Mutational analysis of an antibody Fv modelled against an HMA domain-containing protein

The starting design is an antibody Fv that sits across helices, strands and loops of an HMA domain-containing protein from Alphaproteobacteria, mainly through its VH domain. Every structure and effect reported here comes from computational prediction, and none has been measured.

Target sequence: MKKFKNAILMTTLLIGLSLTSNMAFANTPSQALVTVNGLVCDFCARALDKVFTKQEAVEDIDVNLDTKLITIDFKPEQSLEEEKIKELITDSGYDVVDVEFKE

Starting design: VH: EVQLVQSGAEVKKPGDSLKISCKGSGYSFFTHWIGWVRQKPGKGLEWMGIIKPIRDDTRYSPSSLGQVSISVDKSISTAYLQWSSLKASDTAMYYCARLEKPPGSSNRGYTMFYWGQGTLVTVSS VL: QSVLTQPPSVSAAPGQKVTISCSGSNSNIGRNGVSWYQQLPETAPKLLIYENNQRPSGIPDRFSGSKSGTSATLGITGLQTGDEADYYCGTSGKSPFQQVFGTGTKVTVL

A model of the two together, with the target as the first chain:
């Protein structure tokens, strides 16, 4: 999720909408659950673990090779956009089936 | 089936070094946290630390930090708990456990789903 | 070190119900799932309940769990002599990597 810093020029525009930073993140998810195809390799799971733990917004990642489920915990008031999550996983060689955000 | 098999009981003297082991089987060892839990005679369970083999990421309890070393040998799916110099107060039962984060949970924590049989360490003069 | 508070012991006759309380704080039970472990004499702990109220396969439904605020409860109905054991609650701390156990409760079957 991104902060809304600008846009409304007419009234407040950048400044009058400083409030938007609070509003833009009212429903920030705490977790993303990702289902993938092809998650069978210990070495490949290591790559995912490393890639996601480098993301500033990520507190923890759990890659379960038995259930084919990736659980991403976000730091307070932070998250990753679905498109970014898909990009990181796809670049690691997996096919994303579903991304579900939890509060 | 998931199994955690620990090394046998140890009788030691103060000042001795010791390394006890926990071998995991029946699951992907690489991707799960393994934890160590101490239980002193007549006392409750006390978390000592956890390690995630895929990261070489180790976390210690305040009472264990600097007192023991937790490590893994990924090639044989084995976790270790190690002392450089044992004390009589280290006399305890030591358990390893595999931690799991259940799918679909909105909670952030881990649970110790599988436990080893325990390793009794006796340190006496 | 943080610890969860449990009564030292509870007892009841066979067939009766016992409950075991587990008291923590906002930083542990208040934000994380609660687990319960049974430790029979001379054995390793065994998971009874996870995520407040879920039973692993093989755990009979006479074991139940609940959570309210910063407290959790284990219920054992139809108490049997084989239930005589020490019971521990557990949860994560402020960090999900920190593990916290309760003080333990001895269940005695009269």
């Amino acid at each position: 999720m991104k902060k809304f810093k600008n846009a409304i020029l007419m009234t407040t525009l950048l400044i009058g909408l400083s409030l938007t930073s609070n509003m833009a993140f009212a429903n920030t998810p705490s977790q993303a659950l990702v289902t993938v195809n092809g998650l069978v390799c210990d070495f490949c799971a290591r790559a995912l673990d490393k890639v996601f733990t480098k993301q500033e917004a990520v507190e923890d990642i759990d890659v379960n090779l038995d259930t084919k489920l990736i659980t991403i915990d976000f730091k307070p008031e932070q998250s990753l956009e679905e498109e970014k999550i898909k990009e990181l996983i796809t670049d690691s060689g997996y096919d994303v089936v579903d991304v579900e955000f939890k509060e | 089936e998931v199994q955690l098999v620990q090394s046998g009981a140890e009788v030691k003297k103060p000042g001795d070094s010791l390394k006890i082991s926990c071998k995991g089987s029946g699951y992907s060892f690489f991707t799960h946290w393994i934890g160590w839990v101490r239980q002193k005679p007549g006392k409750g369970l006390e978390w000592m630390g956890i390690i995630k083999p895929i990261r070489d990421d180790t976390r210690y309890s305040p009472s264990s930090l600097g007192q023991v070393s937790i490590s893994v040998d990924k090639s044989i799916s084995t976790a270790y708990l190690q002392w450089s110099s044992l004390k009589a107060s280290d006399t305890a039962m030591y358990y390893c456990a595999r931690l799991e984060k259940p799918p679909g949970s909105s909670n952030r924590g881990y649970t110790m789903f599988y436990w080893g049989q325990g390793t009794l360490v006796t340190v006496s003069s | 070190q943080s610890v969860l508070t449990q009564p030292p012991s509870v007892s009841a006759a066979p067939g009766q119900k016992v409950t075991i309380s587990c008291s923590g704080s906002n930083s542990n039970i208040g934000r994380n799932g609660v687990s319960w472990y049974q430790q029979l004499p001379e054995t390793a702990p065994k998971l009874l309940i996870y995520e407040n109220n879920q039973r692993p396969s093989g755990i009979p439904d006479r074991f139940s769990g609940s959570k309210s605020g910063t407290s959790a409860t284990l219920g054992i109905t139809g108490l049997q002599t084989g239930d005589e054991a020490d019971y521990y609650c557990g949860t994560s701390g402020k960090s999900p990597f920190q593990q916290v156990f309760g003080t333990g409760t001895k269940v005695t079957v009269l």

Numbering is sequential along each chain rather than by an antibody convention. Binder residues carry the prefix VH or VL, and unprefixed residues belong to the target.

The contacted surface is largely acidic. In CDR-H1, VH S28 hydrogen-bonds to D42 and touches L65, while VH F30 rests on D42 and R46. In CDR-H2, VH K52 and VH R55 form salt bridges with helical D49, the arginine also reaching D60, and VH I54 lies against R46 and D49. CDR-H3 faces the strands, where VH K101 pairs with D73, VH R108 pairs with E59 and VH Y110 hydrogen-bonds to D60. From CDR-L3, VL P96 and VL F97 cover E59 and D60, respectively. Each step is compared with the incumbent, the best design up to that point.

Step 1. VH W33I + D57E is probably a neutral change, according to the prediction. Neither the CDR-H1 position nor the CDR-H2 position holds a steady target contact before or after mutation. Elsewhere, VH K52 loses its salt bridge to D49, while VH H32 gains a hydrogen bond to N64 and VH R108 gains one to the F74 backbone. These shifts may offset each other. The starting design remains the incumbent.

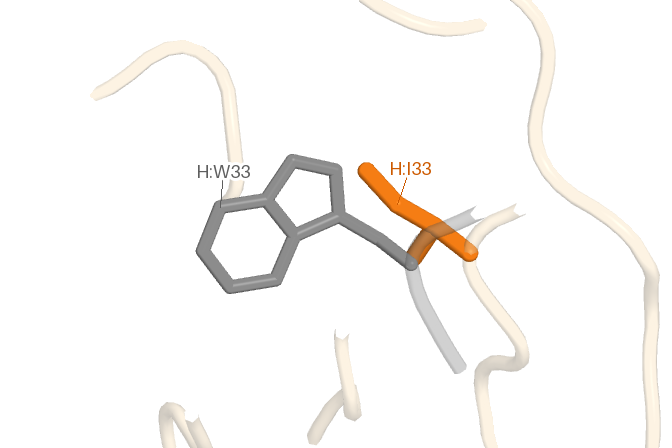
VH W33I, with no target residue near enough to draw; close-ups show the old side chain in gray, the new one in orange and target residues in blue. Throughout, dashed lines are the polar contacts of just the one model drawn; the discussion ignores those that don't recur across predictions.

Step 2. VL F97Y is expected to leave affinity for the target about the same. Tyrosine preserves the ring's contact with D60 and adds hydrogen bonds to D60 and the E59 backbone. These bring no clear gain, perhaps because they replace bonds to water, and the mutation is not kept.

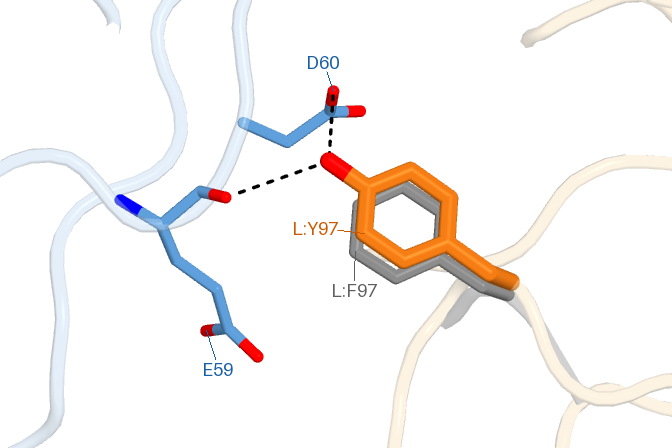
VL F97Y with target E59 and D60.

Step 3. Applied to the incumbent, VL P96R is predicted to be binding-neutral. Proline simply lies against E59, whereas arginine forms salt bridges with E59 and D73 and a hydrogen bond to the F74 backbone. The pose also shifts: VH T31 and VH W33 pick up contacts, while VH S28, VH F30 and VH R55 give some up. The charge suits the site, but its benefit may be spent in the rearrangement. The incumbent stands.

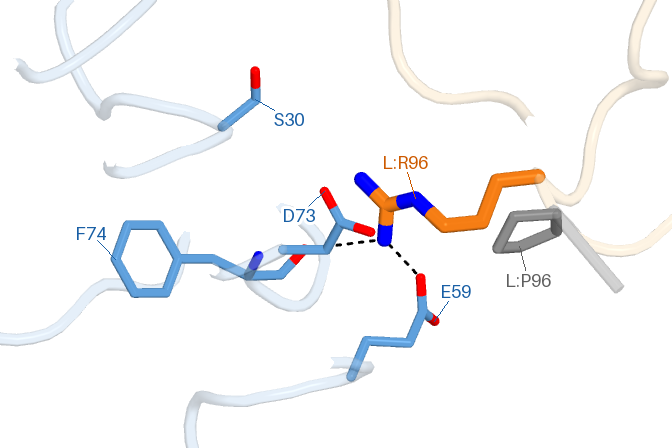
VL P96R with target S30, E59, D73 and F74.

Step 4. VH Y27F probably makes little difference to predicted binding. This CDR-H1 tyrosine has no steady target contact, and phenylalanine only grazes D66, so the hydroxyl appears dispensable. The mutation is not adopted.

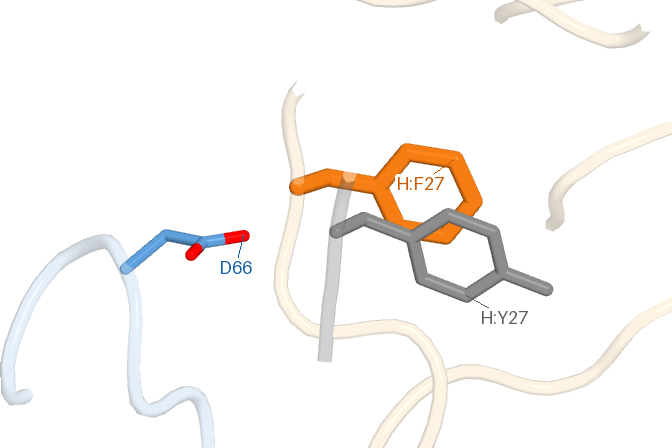
VH Y27F with target D66.

Step 5. VH F30D + R55Y is expected to lower affinity sharply. The pair removes the ring that rests on D42 and R46 along with the arginine that bridges to D49 and D60. No reliable pose emerges, so the new contacts are unknown. An aspartate facing D42 is a plausible liability, but the two effects cannot be separated. Both mutations are dropped.

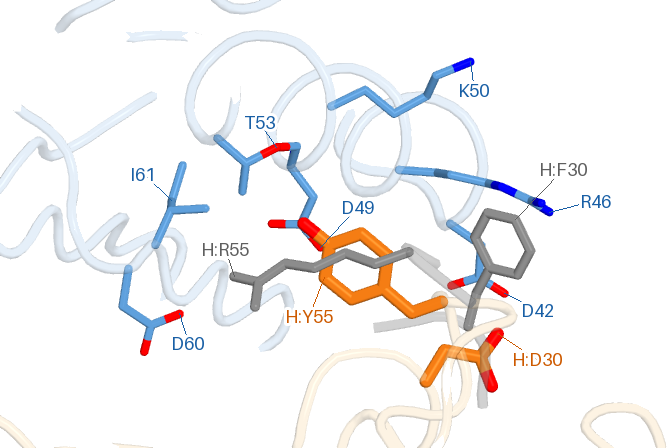
VH F30D + R55Y with target residues including D42, R46, D49 and D60.

Step 6. Applied to the incumbent, VH R108K + VL F97R disfavors binding in the model. VH R108 had paired with E59, but the lysine lies against target S30 and Q31 instead. VL R97 bridges to E59 and D73, giving up the aromatic contact with D60. The new salt bridges apparently fail to repay what is lost, and the pair is rejected.

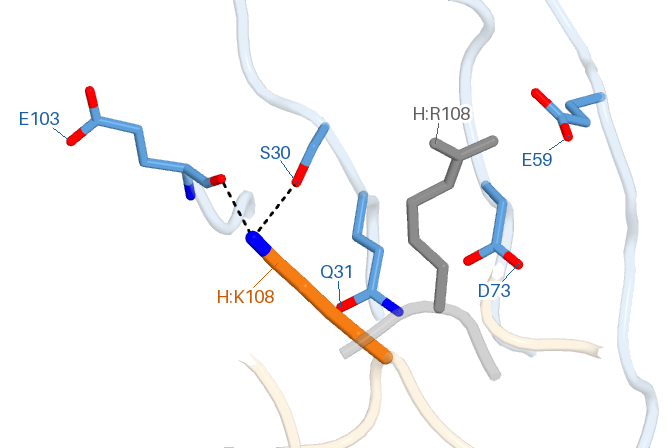
VH R108K with target S30, Q31, E59, D73 and E103.

Step 7. VH R55T probably gives a better binder, as modelled. Threonine still touches D49 but forgoes the salt bridges to D49 and D60. Around it the interface readjusts: VH S28 switches its hydrogen bond from D42 to D66, VH T31 bonds to the V63 backbone and VH Y110 settles against D62, while VH F30 leaves R46 and VH I54 leaves D49. The local contacts do not explain the gain, although a small neutral residue may let the other loops seat better. This design becomes the incumbent.

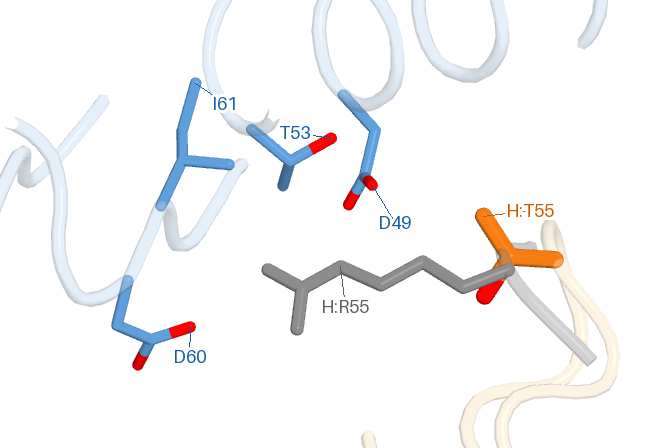
VH R55T with target D49, T53, D60 and I61.

Step 8. VH S28L is expected to raise affinity substantially. Serine hydrogen-bonds to D66 through both side chain and backbone. Leucine retains the backbone bond and fits against V40, L65 and D66, while VH T31 exchanges packing on L65 for a hydrogen bond to its backbone. V40 and L65 form a hydrophobic patch on a mostly polar face, and covering it likely outweighs the lost hydroxyl. The mutation joins VH R55T in the incumbent.

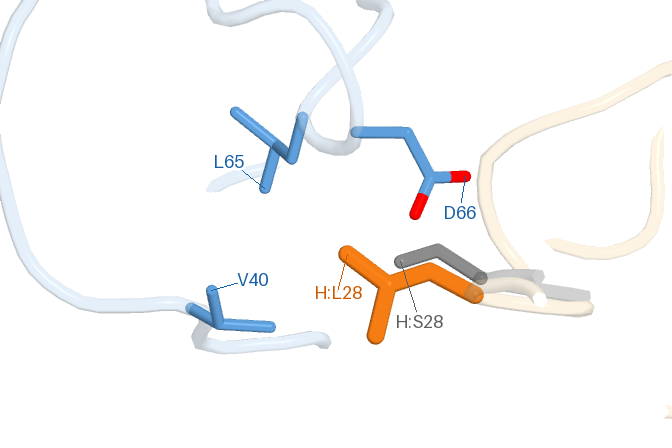
VH S28L with target V40, L65 and D66.

Step 9. Applied to the incumbent, VH Y27F + T55D is predicted to disfavor binding strongly. Either ring at VH 27 only brushes D66, but aspartate at VH 55 turns a neutral contact with D49 into a close approach of negative charges. Hydrogen bonds from VH T31 to L65 and from VH S105 to Q31 also disappear. Because VH Y27F alone was neutral on the starting design, repulsion from D49 is the likelier cause. Neither mutation is retained.

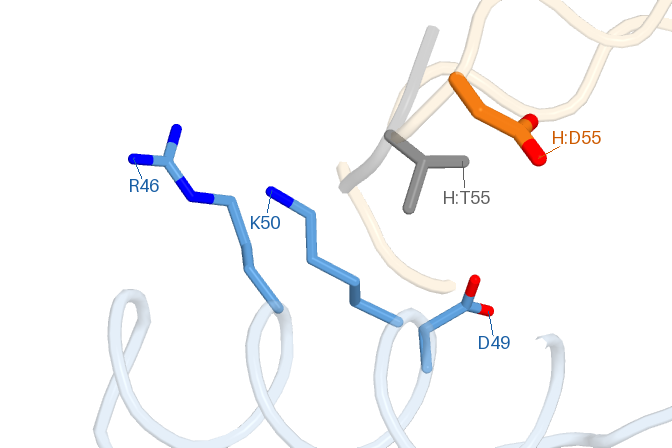
VH T55D with target R46, D49 and K50.

Step 10. VH R108G + VL F97R is probably a worse binder by prediction. Glycine forfeits the E59 salt bridge and scarcely reaches Q31 and D73. VL R97 now pairs with D60 in place of the ring contact, VH Y110 stops packing there, and VH I54 gains a contact with D42. As in step 6, both positions change together, so neither can be singled out. The incumbent is unchanged.

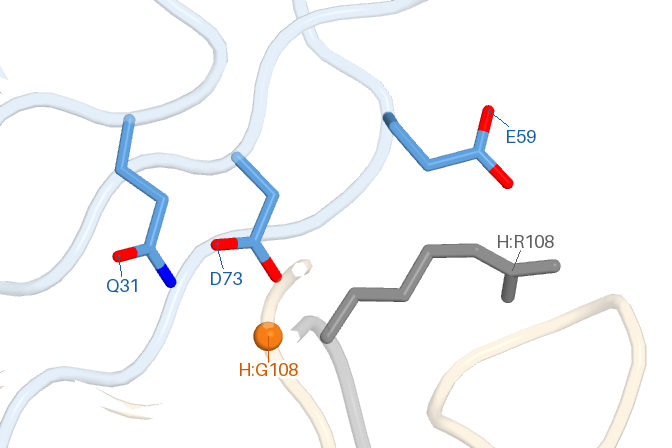
VH R108G with target Q31, E59 and D73.

Step 11. VH F30W is expected to reduce affinity greatly. In the incumbent, phenylalanine contacts V40, D42 and L65, while tryptophan keeps only D42. The adjacent VH T31 also loses its hydrogen bonds to the V63 and L65 backbone. The larger ring seems not to fit the patch and may displace the loop. Phenylalanine stays.

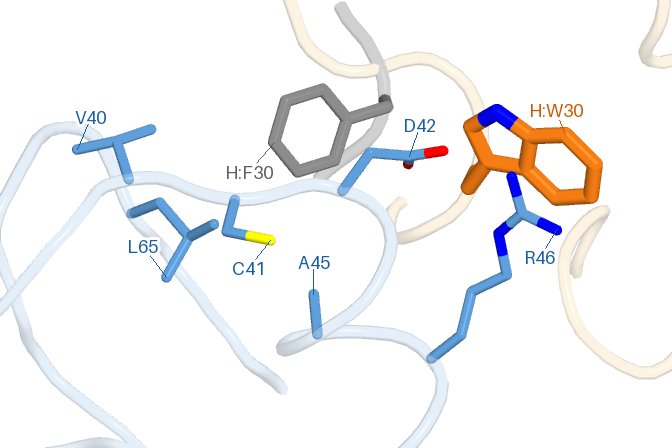
VH F30W with target residues including V40, D42 and L65.

Step 12. Applied to the incumbent, VH Y27K + L28I heavily disfavors predicted binding. Lysine makes no steady contact where tyrosine had skimmed D66. Isoleucine loses leucine's packing on V40 and L65 and its backbone bond to D66, which it now only grazes. VH F30 comes off the patch too and VH T31 loses its bond to L65, despite new contacts by VH I54 and VH R108. Branching near the backbone may fit poorly at VH 28, or the lysine may unsettle the loop. The pair is discarded.

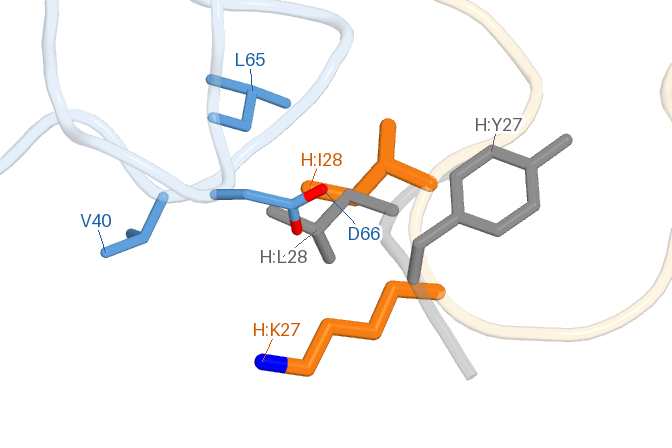
VH Y27K + L28I with target V40, L65 and D66.

Step 13. VH H32N + Y110S is probably a much worse binder, going by the model. In the incumbent, the histidine hydrogen-bonds to D66, and the tyrosine both covers and hydrogen-bonds to D60 and D62. The variant cannot be placed with confidence, leaving its contacts unknown. Shortening side chains in both CDR-H1 and CDR-H3 may remove too much support. It is not carried forward.

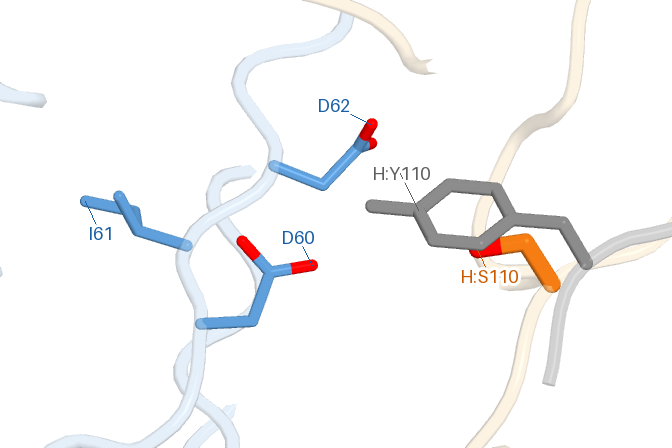
VH Y110S with target D60, I61 and D62.

Step 14. VH T31S + I54L is expected to raise affinity. Serine preserves threonine's hydrogen bonds to the V63 and L65 backbone. Isoleucine touches A45 and R46, whereas leucine extends along the helix to D42 and D49 as well. That broader packing is a plausible source of the gain, although neither mutation is tested alone. Both enter the incumbent.

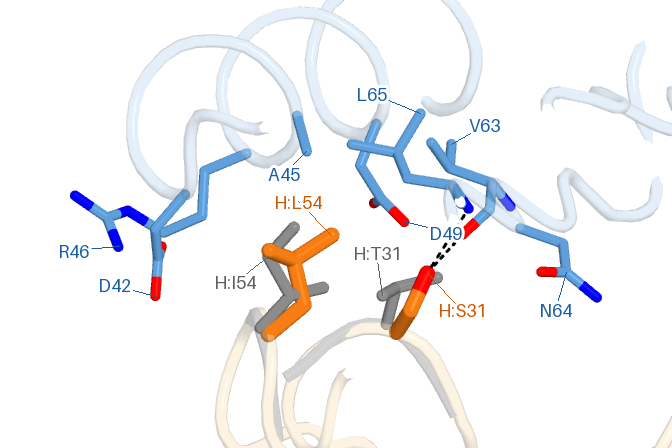
VH T31S + I54L with target D42, A45, R46, D49, V63, N64 and L65.

Step 15. Applied to the incumbent, VH H32A is predicted to disfavor binding. Alanine cannot make the histidine's hydrogen bond to D66 and has no steady target contact. VH S31 also loses its bond to V63, and VH L54 leaves D42, suggesting that the histidine helps position its neighbours. The mutation is rejected.

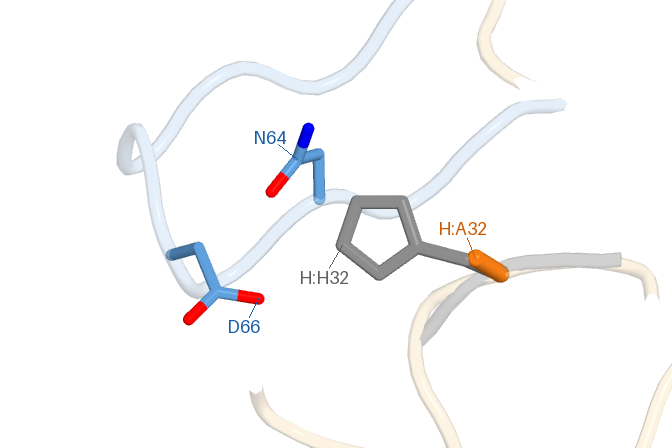
VH H32A with target N64 and D66.

The best design overall is that of step 14, carrying VH S28L + T31S + I54L + R55T with VL unchanged. It has a confidently modelled interface and is predicted to bind far better than the start.

Final design: VH: EVQLVQSGAEVKKPGDSLKISCKGSGYLFFSHWIGWVRQKPGKGLEWMGIIKPLTDDTRYSPSSLGQVSISVDKSISTAYLQWSSLKASDTAMYYCARLEKPPGSSNRGYTMFYWGQGTLVTVSS VL: QSVLTQPPSVSAAPGQKVTISCSGSNSNIGRNGVSWYQQLPETAPKLLIYENNQRPSGIPDRFSGSKSGTSATLGITGLQTGDEADYYCGTSGKSPFQQVFGTGTKVTVL

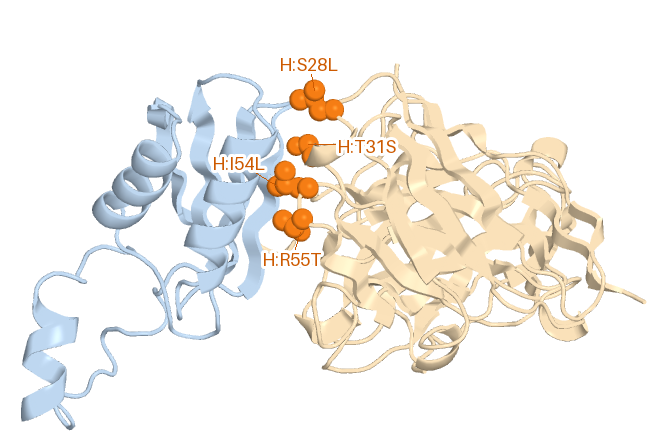
The final complex, with the target in pale blue, the binder in pale orange and side chains that differ from the start as orange spheres.

The predictions favor a binder that covers the hydrophobic V40/L65 patch with closely fitted side chains, leucine at VH 28 and phenylalanine at VH 30. Beside them, a small hydroxyl residue at VH 31 bonds to the target backbone, and histidine at VH 32 engages D66. Along the helix, the preferred design has leucine at VH 54 and a small neutral residue at VH 55. It meets the acidic residues with VH K52 at D49, VH K101 at D60 and D73, VH R108 at E59, and aromatic rings at VH 110 and VL 97 over D60, although only VL 97 was varied alone among these. The predictions argue against extra bulk at VH 30, acidic residues facing D49 or D42, and disturbance of CDR-H1 or the strand-facing contacts, with much of that evidence coming from paired mutations. Extra salt bridges or hydrogen bonds from CDR-L3 bring no predicted gain, so on this acidic target shape appears to offer more than added positive charge.